The target is the ribosomal silencing factor RsfS from Eubacteriales.

Target sequence: MKLEAIEQFAAVAVDSLEDKRAIDVEVLKVTPKTTLADVFIVATGTSNTHIKTLAASVEEKLKEVHNLRPHHIEGLEAQNWVLLDYGDLIVHLMLEEDRMFYNLESLWRTSLQQV

Starting minibinder sequence: SPPFSLLDAMPLLGILNELRVKAEGAADEAEFDRLAREHMGEFRRAAEEIARRYGDSERMKEMLGKLWAFAQQIVEVLREMVRRAAEERARQ

This is the structural model for those sequences.
Amino acid sequence: MKLEAIEQFAAVAVDSLEDKRAIDVEVLKVTPKTTLADVFIVATGTSNTHIKTLAASVEEKLKEVHNLRPHHIEGLEAQNWVLLDYGDLIVHLMLEEDRMFYNLESLWRTSLQQV
Amino acid sequence: SPPFSLLDAMPLLGILNELRVKAEGAADEAEFDRLAREHMGEFRRAAEEIARRYGDSERMKEMLGKLWAFAQQIVEVLREMVRRAAEERARQ
Repeated sequence: MKLEAIEQFAAVAVDSLEDKRAIDVEVLKVTPKTTLADVFIVATGTSNTHIKTLAASVEEKLKEVHNLRPHHIEGLEAQNWVLLDYGDLIVHLMLEEDRMFYNLESLWRTSLQQV
Repeated sequence: SPPFSLLDAMPLLGILNELRVKAEGAADEAEFDRLAREHMGEFRRAAEEIARRYGDSERMKEMLGKLWAFAQQIVEVLREMVRRAAEERARQ
């Protein structure tokens, strides 16, 4: 998947999350040094039900705009962390507690530091 | 154990975040290296368990390899951070 296409997909996902009032939507982009994926999106939902709504909205919008479907979706039953796996784009939807504990943003920013 | 699971691998990132937080309090590189060995040992053992659970999944193997490389990069950055902080304290 080309980086430009992934960024277009990410923009649609971000719009969808903001339309459904996700909190603190962050996009973490690939560096040339290392990657788990090319792009991570991290967003907070206020409840398990809100996280389900966010996941459904992302899935619907990417299907509508780009005919893009996830390889799979994880965590819908546990509901405190939902992951939408689009390959090189991964969307993480979390309750605030889980987001603070794993702190993916800080890990990613650390990985980008030049020392 | 046919299904691929990214969520099962996410606790590996928790181990790295714990190391990142503890690195802020490390007095010097020697203390950091002990912390890093402990956390990377835990990381490796957890990754091996995941690999056994999903052993036929090429995507899981590839993801675990990327997470290992990411973890090594995190350790390198944190070691340098601790080294610089220790040098700053030693100037006093």

All structures and binding effects described here are computed predictions, not experimental measurements.

What happens when the binder takes L13→V in helix 1 and I74→L in helix 3? The variant is a poorer predicted binder, so the starting design remains the parent, the best design so far. Binder L13 packs against target L104 and L107, and binder I74 against target L107, T110 and S111. The variant cannot be placed reliably, which suggests that shape matters as well as hydrophobicity at one or both positions.

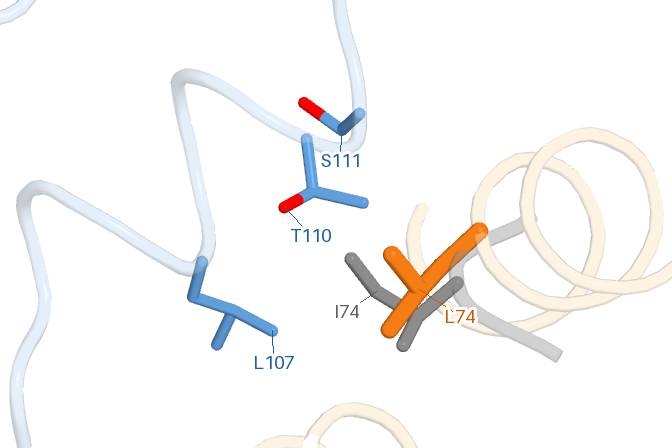
I74→L beside target L107, T110 and S111, with the old side chain gray, the new one orange and target residues blue. Each close-up shows one of several predicted models, with close polar atoms joined by dashes; the text goes by what most predictions agree on, which may be fewer bonds.

How does the binder fare with N17→I and R20→Y, both in helix 1? The pair is predicted to impair binding severely. In the parent, N17 hydrogen-bonds to the backbone of target F101, while R20 rests against target S106. Isoleucine's side chain cannot make that bond, which may help explain why no dependable pose emerges.

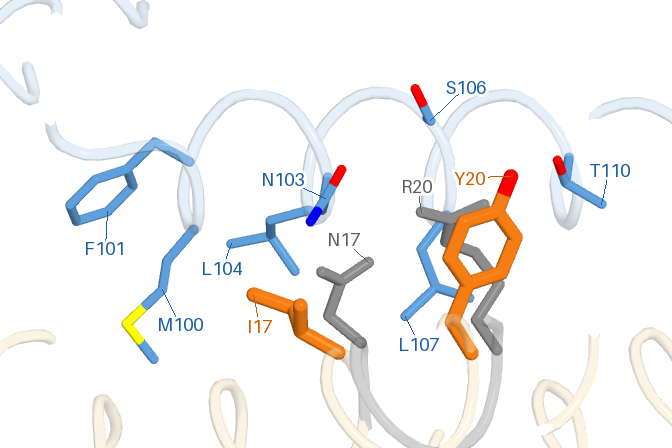
N17→I and R20→Y near target F101, S106 and L107.

What does P11→I do in helix 1? It gives a far poorer predicted binder. The proline only grazes target Y102, and the variant's placement is uncertain, so contacts do not explain the loss. Proline's rigid ring may help shape this stretch of the binder.

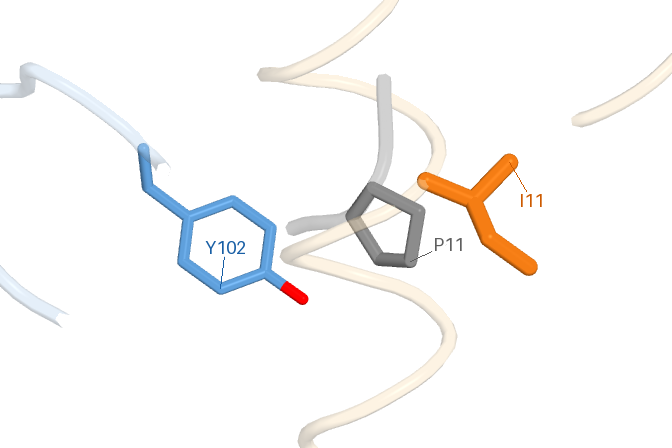
P11→I next to target Y102.

How about M81→Q in helix 3? This substitution is predicted to improve binding, and the variant becomes the parent. Methionine has no lasting contact with the target, whereas glutamine hydrogen-bonds to target Q113. An amide can both donate and accept hydrogen bonds, which probably suits this polar neighbor.

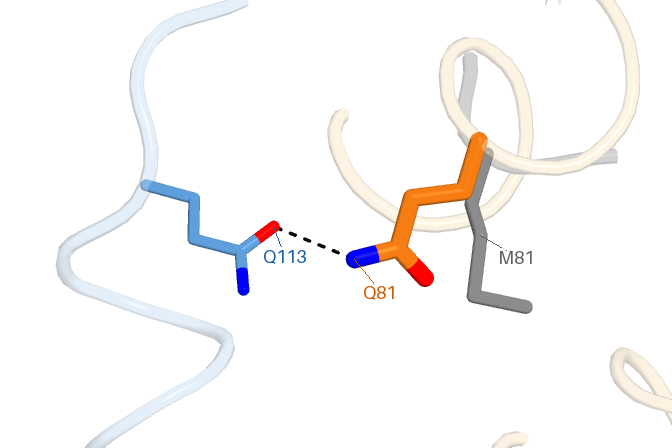
M81→Q with target Q113.

What follows from N17→Q in helix 1 with A69→D in helix 3? The variant is expected to be a much weaker binder, and its pose is unresolved. Glutamine keeps the amide but is longer, perhaps too long for the bond to the backbone of target F101. Binder A69 has no steady partner on the target, though a new charge there could also contribute.

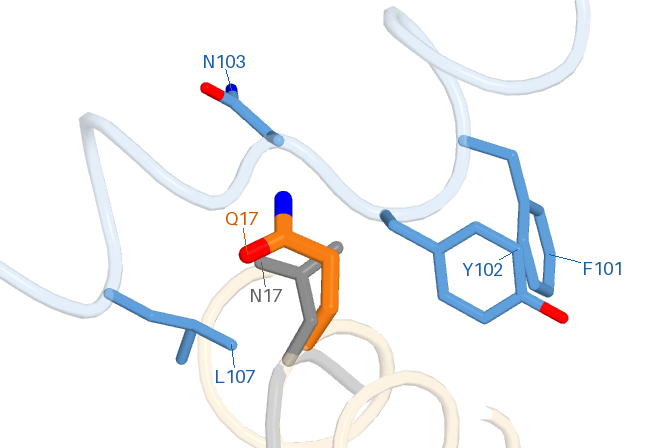
N17→Q among target F101, Y102 and L107.

Do L7→W in helix 1 and I74→F in helix 3 suit the binder? Together they are predicted to impair binding greatly. Binder L7 sits against target E74, W81 and L83, and binder I74 against the target helix bearing L107. No convincing complex forms in the model, possibly because one or both aromatic side chains are too bulky.

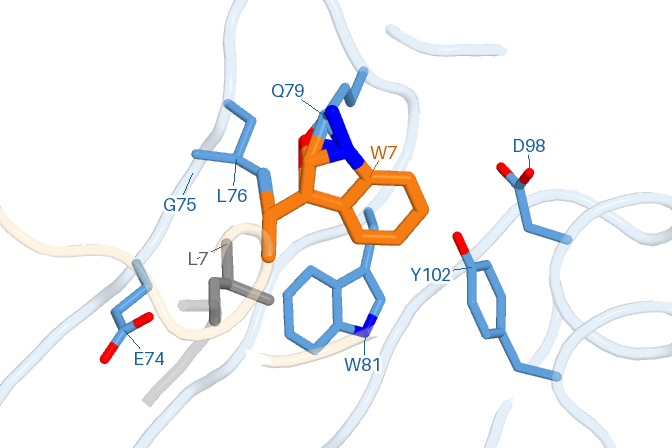
L7→W near target E74, W81 and Y102.

What is the effect of L78→Q in helix 3? The result is a poorer predicted binder. Both side chains lie against target T110, so the contact survives while its chemistry changes. Leucine may be the better match for the threonine's methyl group.

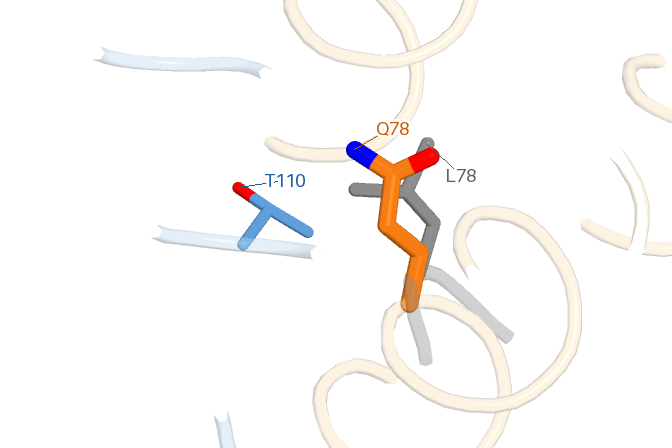
L78→Q beside target T110.

What if the binder carries G14→A in helix 1 and V77→A in helix 3? It is expected to be a weaker binder. Binder A14 firms up a glancing contact with target Y102, but binder A77 reaches only target T110, giving up Q113 and V115. The hydrogen bonds from binder Q73 and Q81 to target S111 and Q113 also disappear. The losses along helix 3 plausibly outweigh the gain.

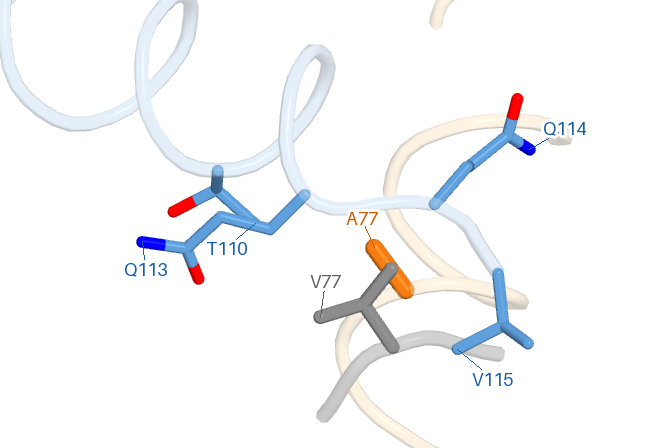
V77→A with target T110, Q113 and V115.

Does L7→I, an exchange of isomers in helix 1, make a difference? It is predicted to impair binding. Isoleucine keeps the backbone hydrogen bond to target E74 and still meets target E74, W81 and L83, so the contacts offer no explanation. Branching nearer the backbone may fit less comfortably here.

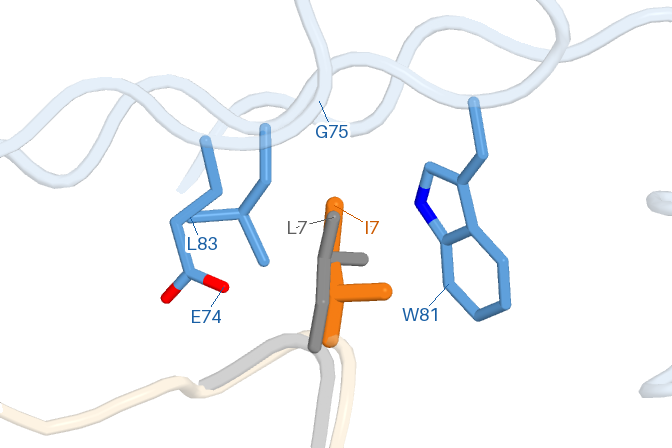
L7→I against target E74, W81 and L83.

How do N17→W in helix 1 and Q73→N in helix 3 play out? They make a far poorer predicted binder, with no trustworthy pose. Both original side chains hydrogen-bond to the target backbone, binder N17 at target F101 and binder Q73 at target S111. A large ring and a shorter amide could each break such a bond, but their effects cannot be separated.

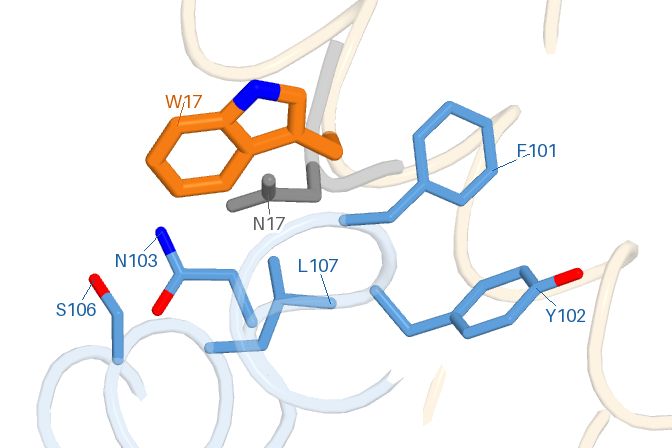
N17→W near target F101, Y102 and L107.

What comes of pairing L7→F in helix 1 with I74→L in helix 3? A much weaker binder is expected. The parent's packing around target W81 and L107 gives way to an uncertain placement. Both replacements are hydrophobic, so altered size or branching is the likelier problem.

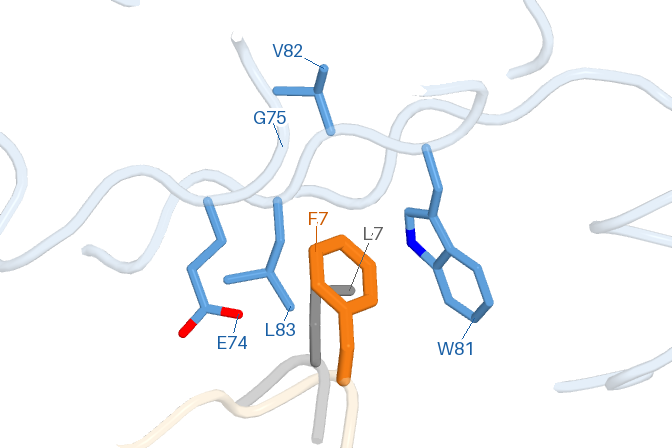
L7→F beside target E74, W81 and L83.

And L13→H in helix 1 with K66→W in helix 3? These are predicted to impair binding sharply. In the current parent, L13 lies against target L104, L107 and W108, and K66 against target T35. The variant has no reliable pose. Polar histidine may suit the hydrophobic patch poorly, or tryptophan may crowd the target loop.

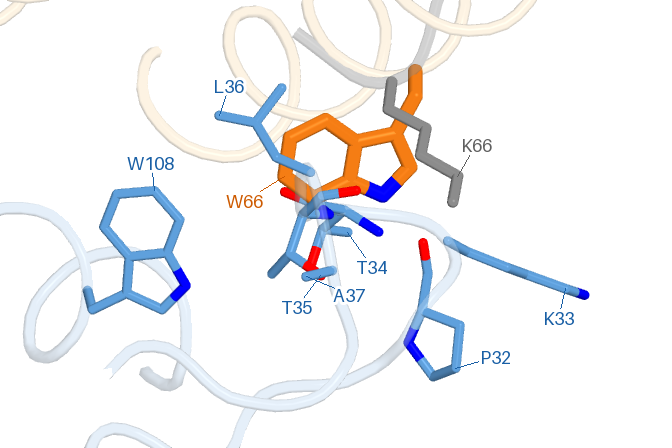
K66→W, with the variant laid onto the parent's pose, near target T34, T35, L36 and W108.

Where does V77→R in helix 3 leave the design? It becomes a poorer predicted binder. Arginine keeps contact with target Q113 and V115 and adds a hydrogen bond to the Q113 backbone, but leaves target T110. The salt bridge between binder R59 and target D85 is lost too, and the new bond apparently does not compensate.

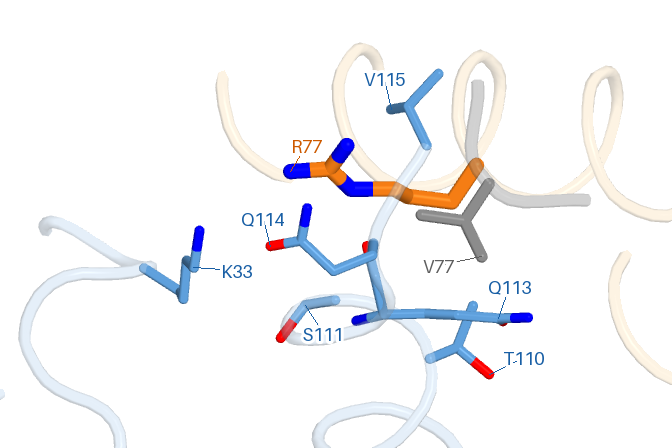
V77→R among target T110, Q113 and V115.

What does L13→Q do by itself in helix 1? The variant is expected to be a far weaker binder. Leucine's contacts with target L104, L107 and W108 are replaced by no well-defined arrangement. Burying an amide there is probably costly, and the valine and histidine variants are also consistent with a need for leucine's nonpolar reach.

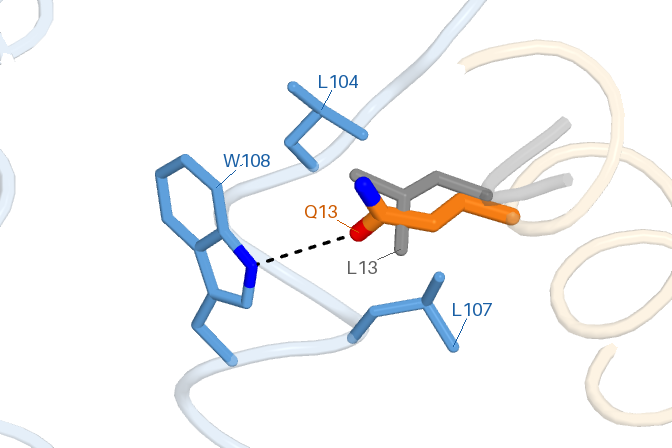
L13→Q facing target L104, L107 and W108.

How does the binder respond to E18→Q in helix 1? The substitution is predicted to improve binding greatly, and it joins M81→Q in the parent. Glutamate and glutamine both merely brush target F101, so contacts do not account for the gain. Removing a negative charge near a hydrophobic surface may lower the cost of shedding water.

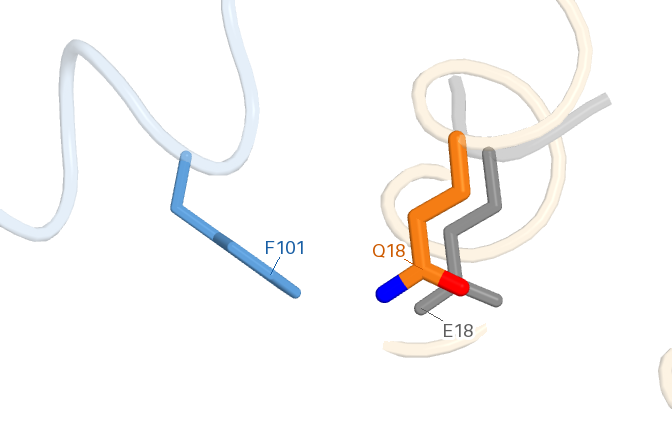
E18→Q next to target F101.

What about K66→F and V77→S, both in helix 3? This variant is a poorer predicted binder. Phenylalanine only skims target T35, where lysine packs. Serine hydrogen-bonds to the backbone of target T110 and Q113 but gives up valine's packing against Q113 and V115, and binder L13 loses target W108. The added polar bonds seem not to repay the lost packing.

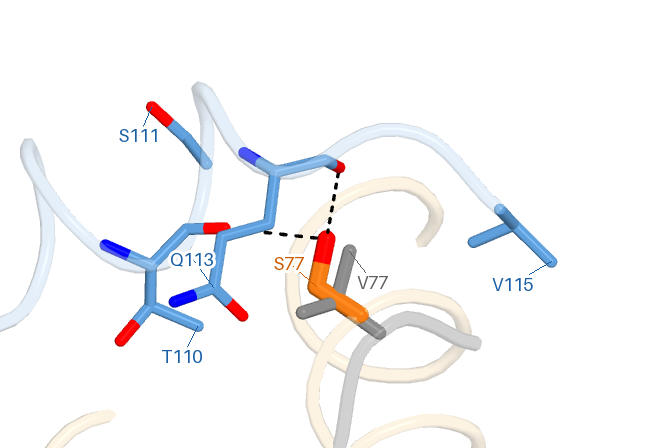
V77→S with target T110, Q113 and V115.

What changes with S5→K in the binder's opening loop and F70→Y in helix 3? The pair is predicted to impair binding. Lysine loses serine's hydrogen bond to target E74. Tyrosine keeps target S111, reaches T34 and bonds to the L107 backbone, but no longer packs against L107 or W108. Binder L13 also parts from target W108. Either substitution could be responsible.

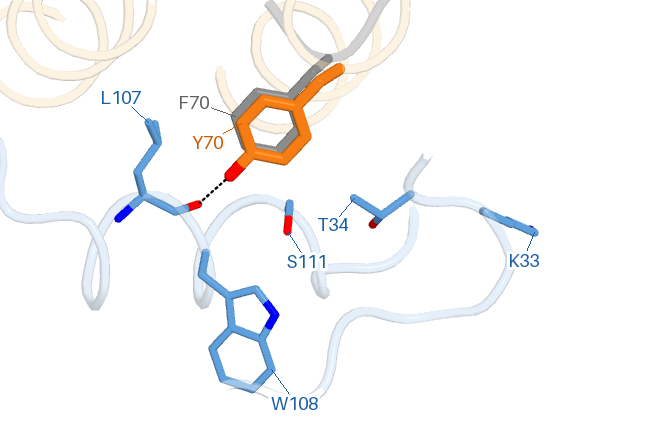
F70→Y among target T34, L107, W108 and S111.

How do F43→Y in helix 2 and M63→V in helix 3 fare? They give a better predicted binder, and both pass into the parent. Neither residue at binder position 43 engages the target steadily. Valine meets target L36 as methionine does, and binder L6 loses contact with target D85. These contacts leave the gain unexplained, and neither substitution can take sole credit.

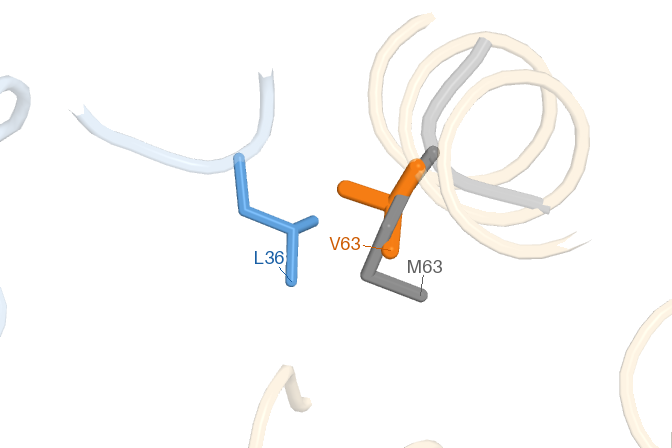
M63→V beside target L36.

What does L7→Y bring to helix 1? It is expected to make a much weaker binder. Tyrosine still touches target E74 and W81 but loses L83, and binder positions 5, 6 and 7 all lose their hydrogen bonds to target E74. Binder S5, L6 and M10 gain packing against target E74, I90 and H92, respectively. The ring probably shifts this segment, in keeping with the other aromatic variants here.

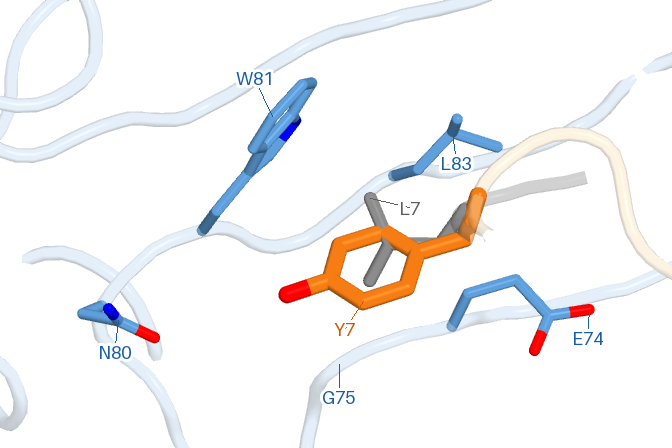
L7→Y near target E74, W81 and L83.

The best design overall carries E18→Q, F43→Y, M63→V and M81→Q, and is a far better predicted binder than the starting design.

Its sequence is: SPPFSLLDAMPLLGILNQLRVKAEGAADEAEFDRLAREHMGEYRRAAEEIARRYGDSERMKEVLGKLWAFAQQIVEVLREQVRRAAEERARQ

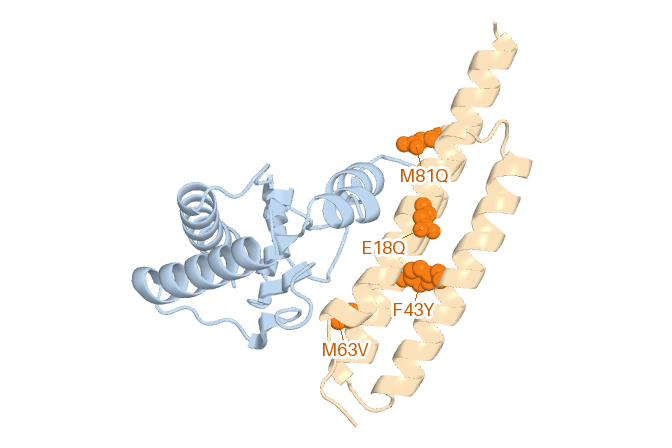
The final complex, with the target pale blue, the binder pale orange and the side chains changed by E18→Q, F43→Y, M63→V and M81→Q as orange spheres.

Against RsfS, the predictions favor closely fitted hydrophobic side chains. Binder L7 suits the target strands around W81 and L83, while binder L13, F70 and I74 cover the target helix around L107. Binder V77 and L78 extend this packing to target T110, with the valine also reaching V115. Binder V63 meets target L36 and is favored in combination with binder Y43.

Around these contacts, the predictions favor neutral polar residues: binder S5, N17, Q73 and Q81 hydrogen-bond to target E74, F101, S111 and Q113, respectively, and glutamine is preferred to glutamate at binder position 18. In the binder, they argue against aromatic rings or isoleucine at position 7, polar side chains at 13 and 78, and trading packing for hydrogen bonds at 77. They also lean toward keeping S5, N17, K66, F70, Q73 and I74, although that evidence comes only from paired substitutions.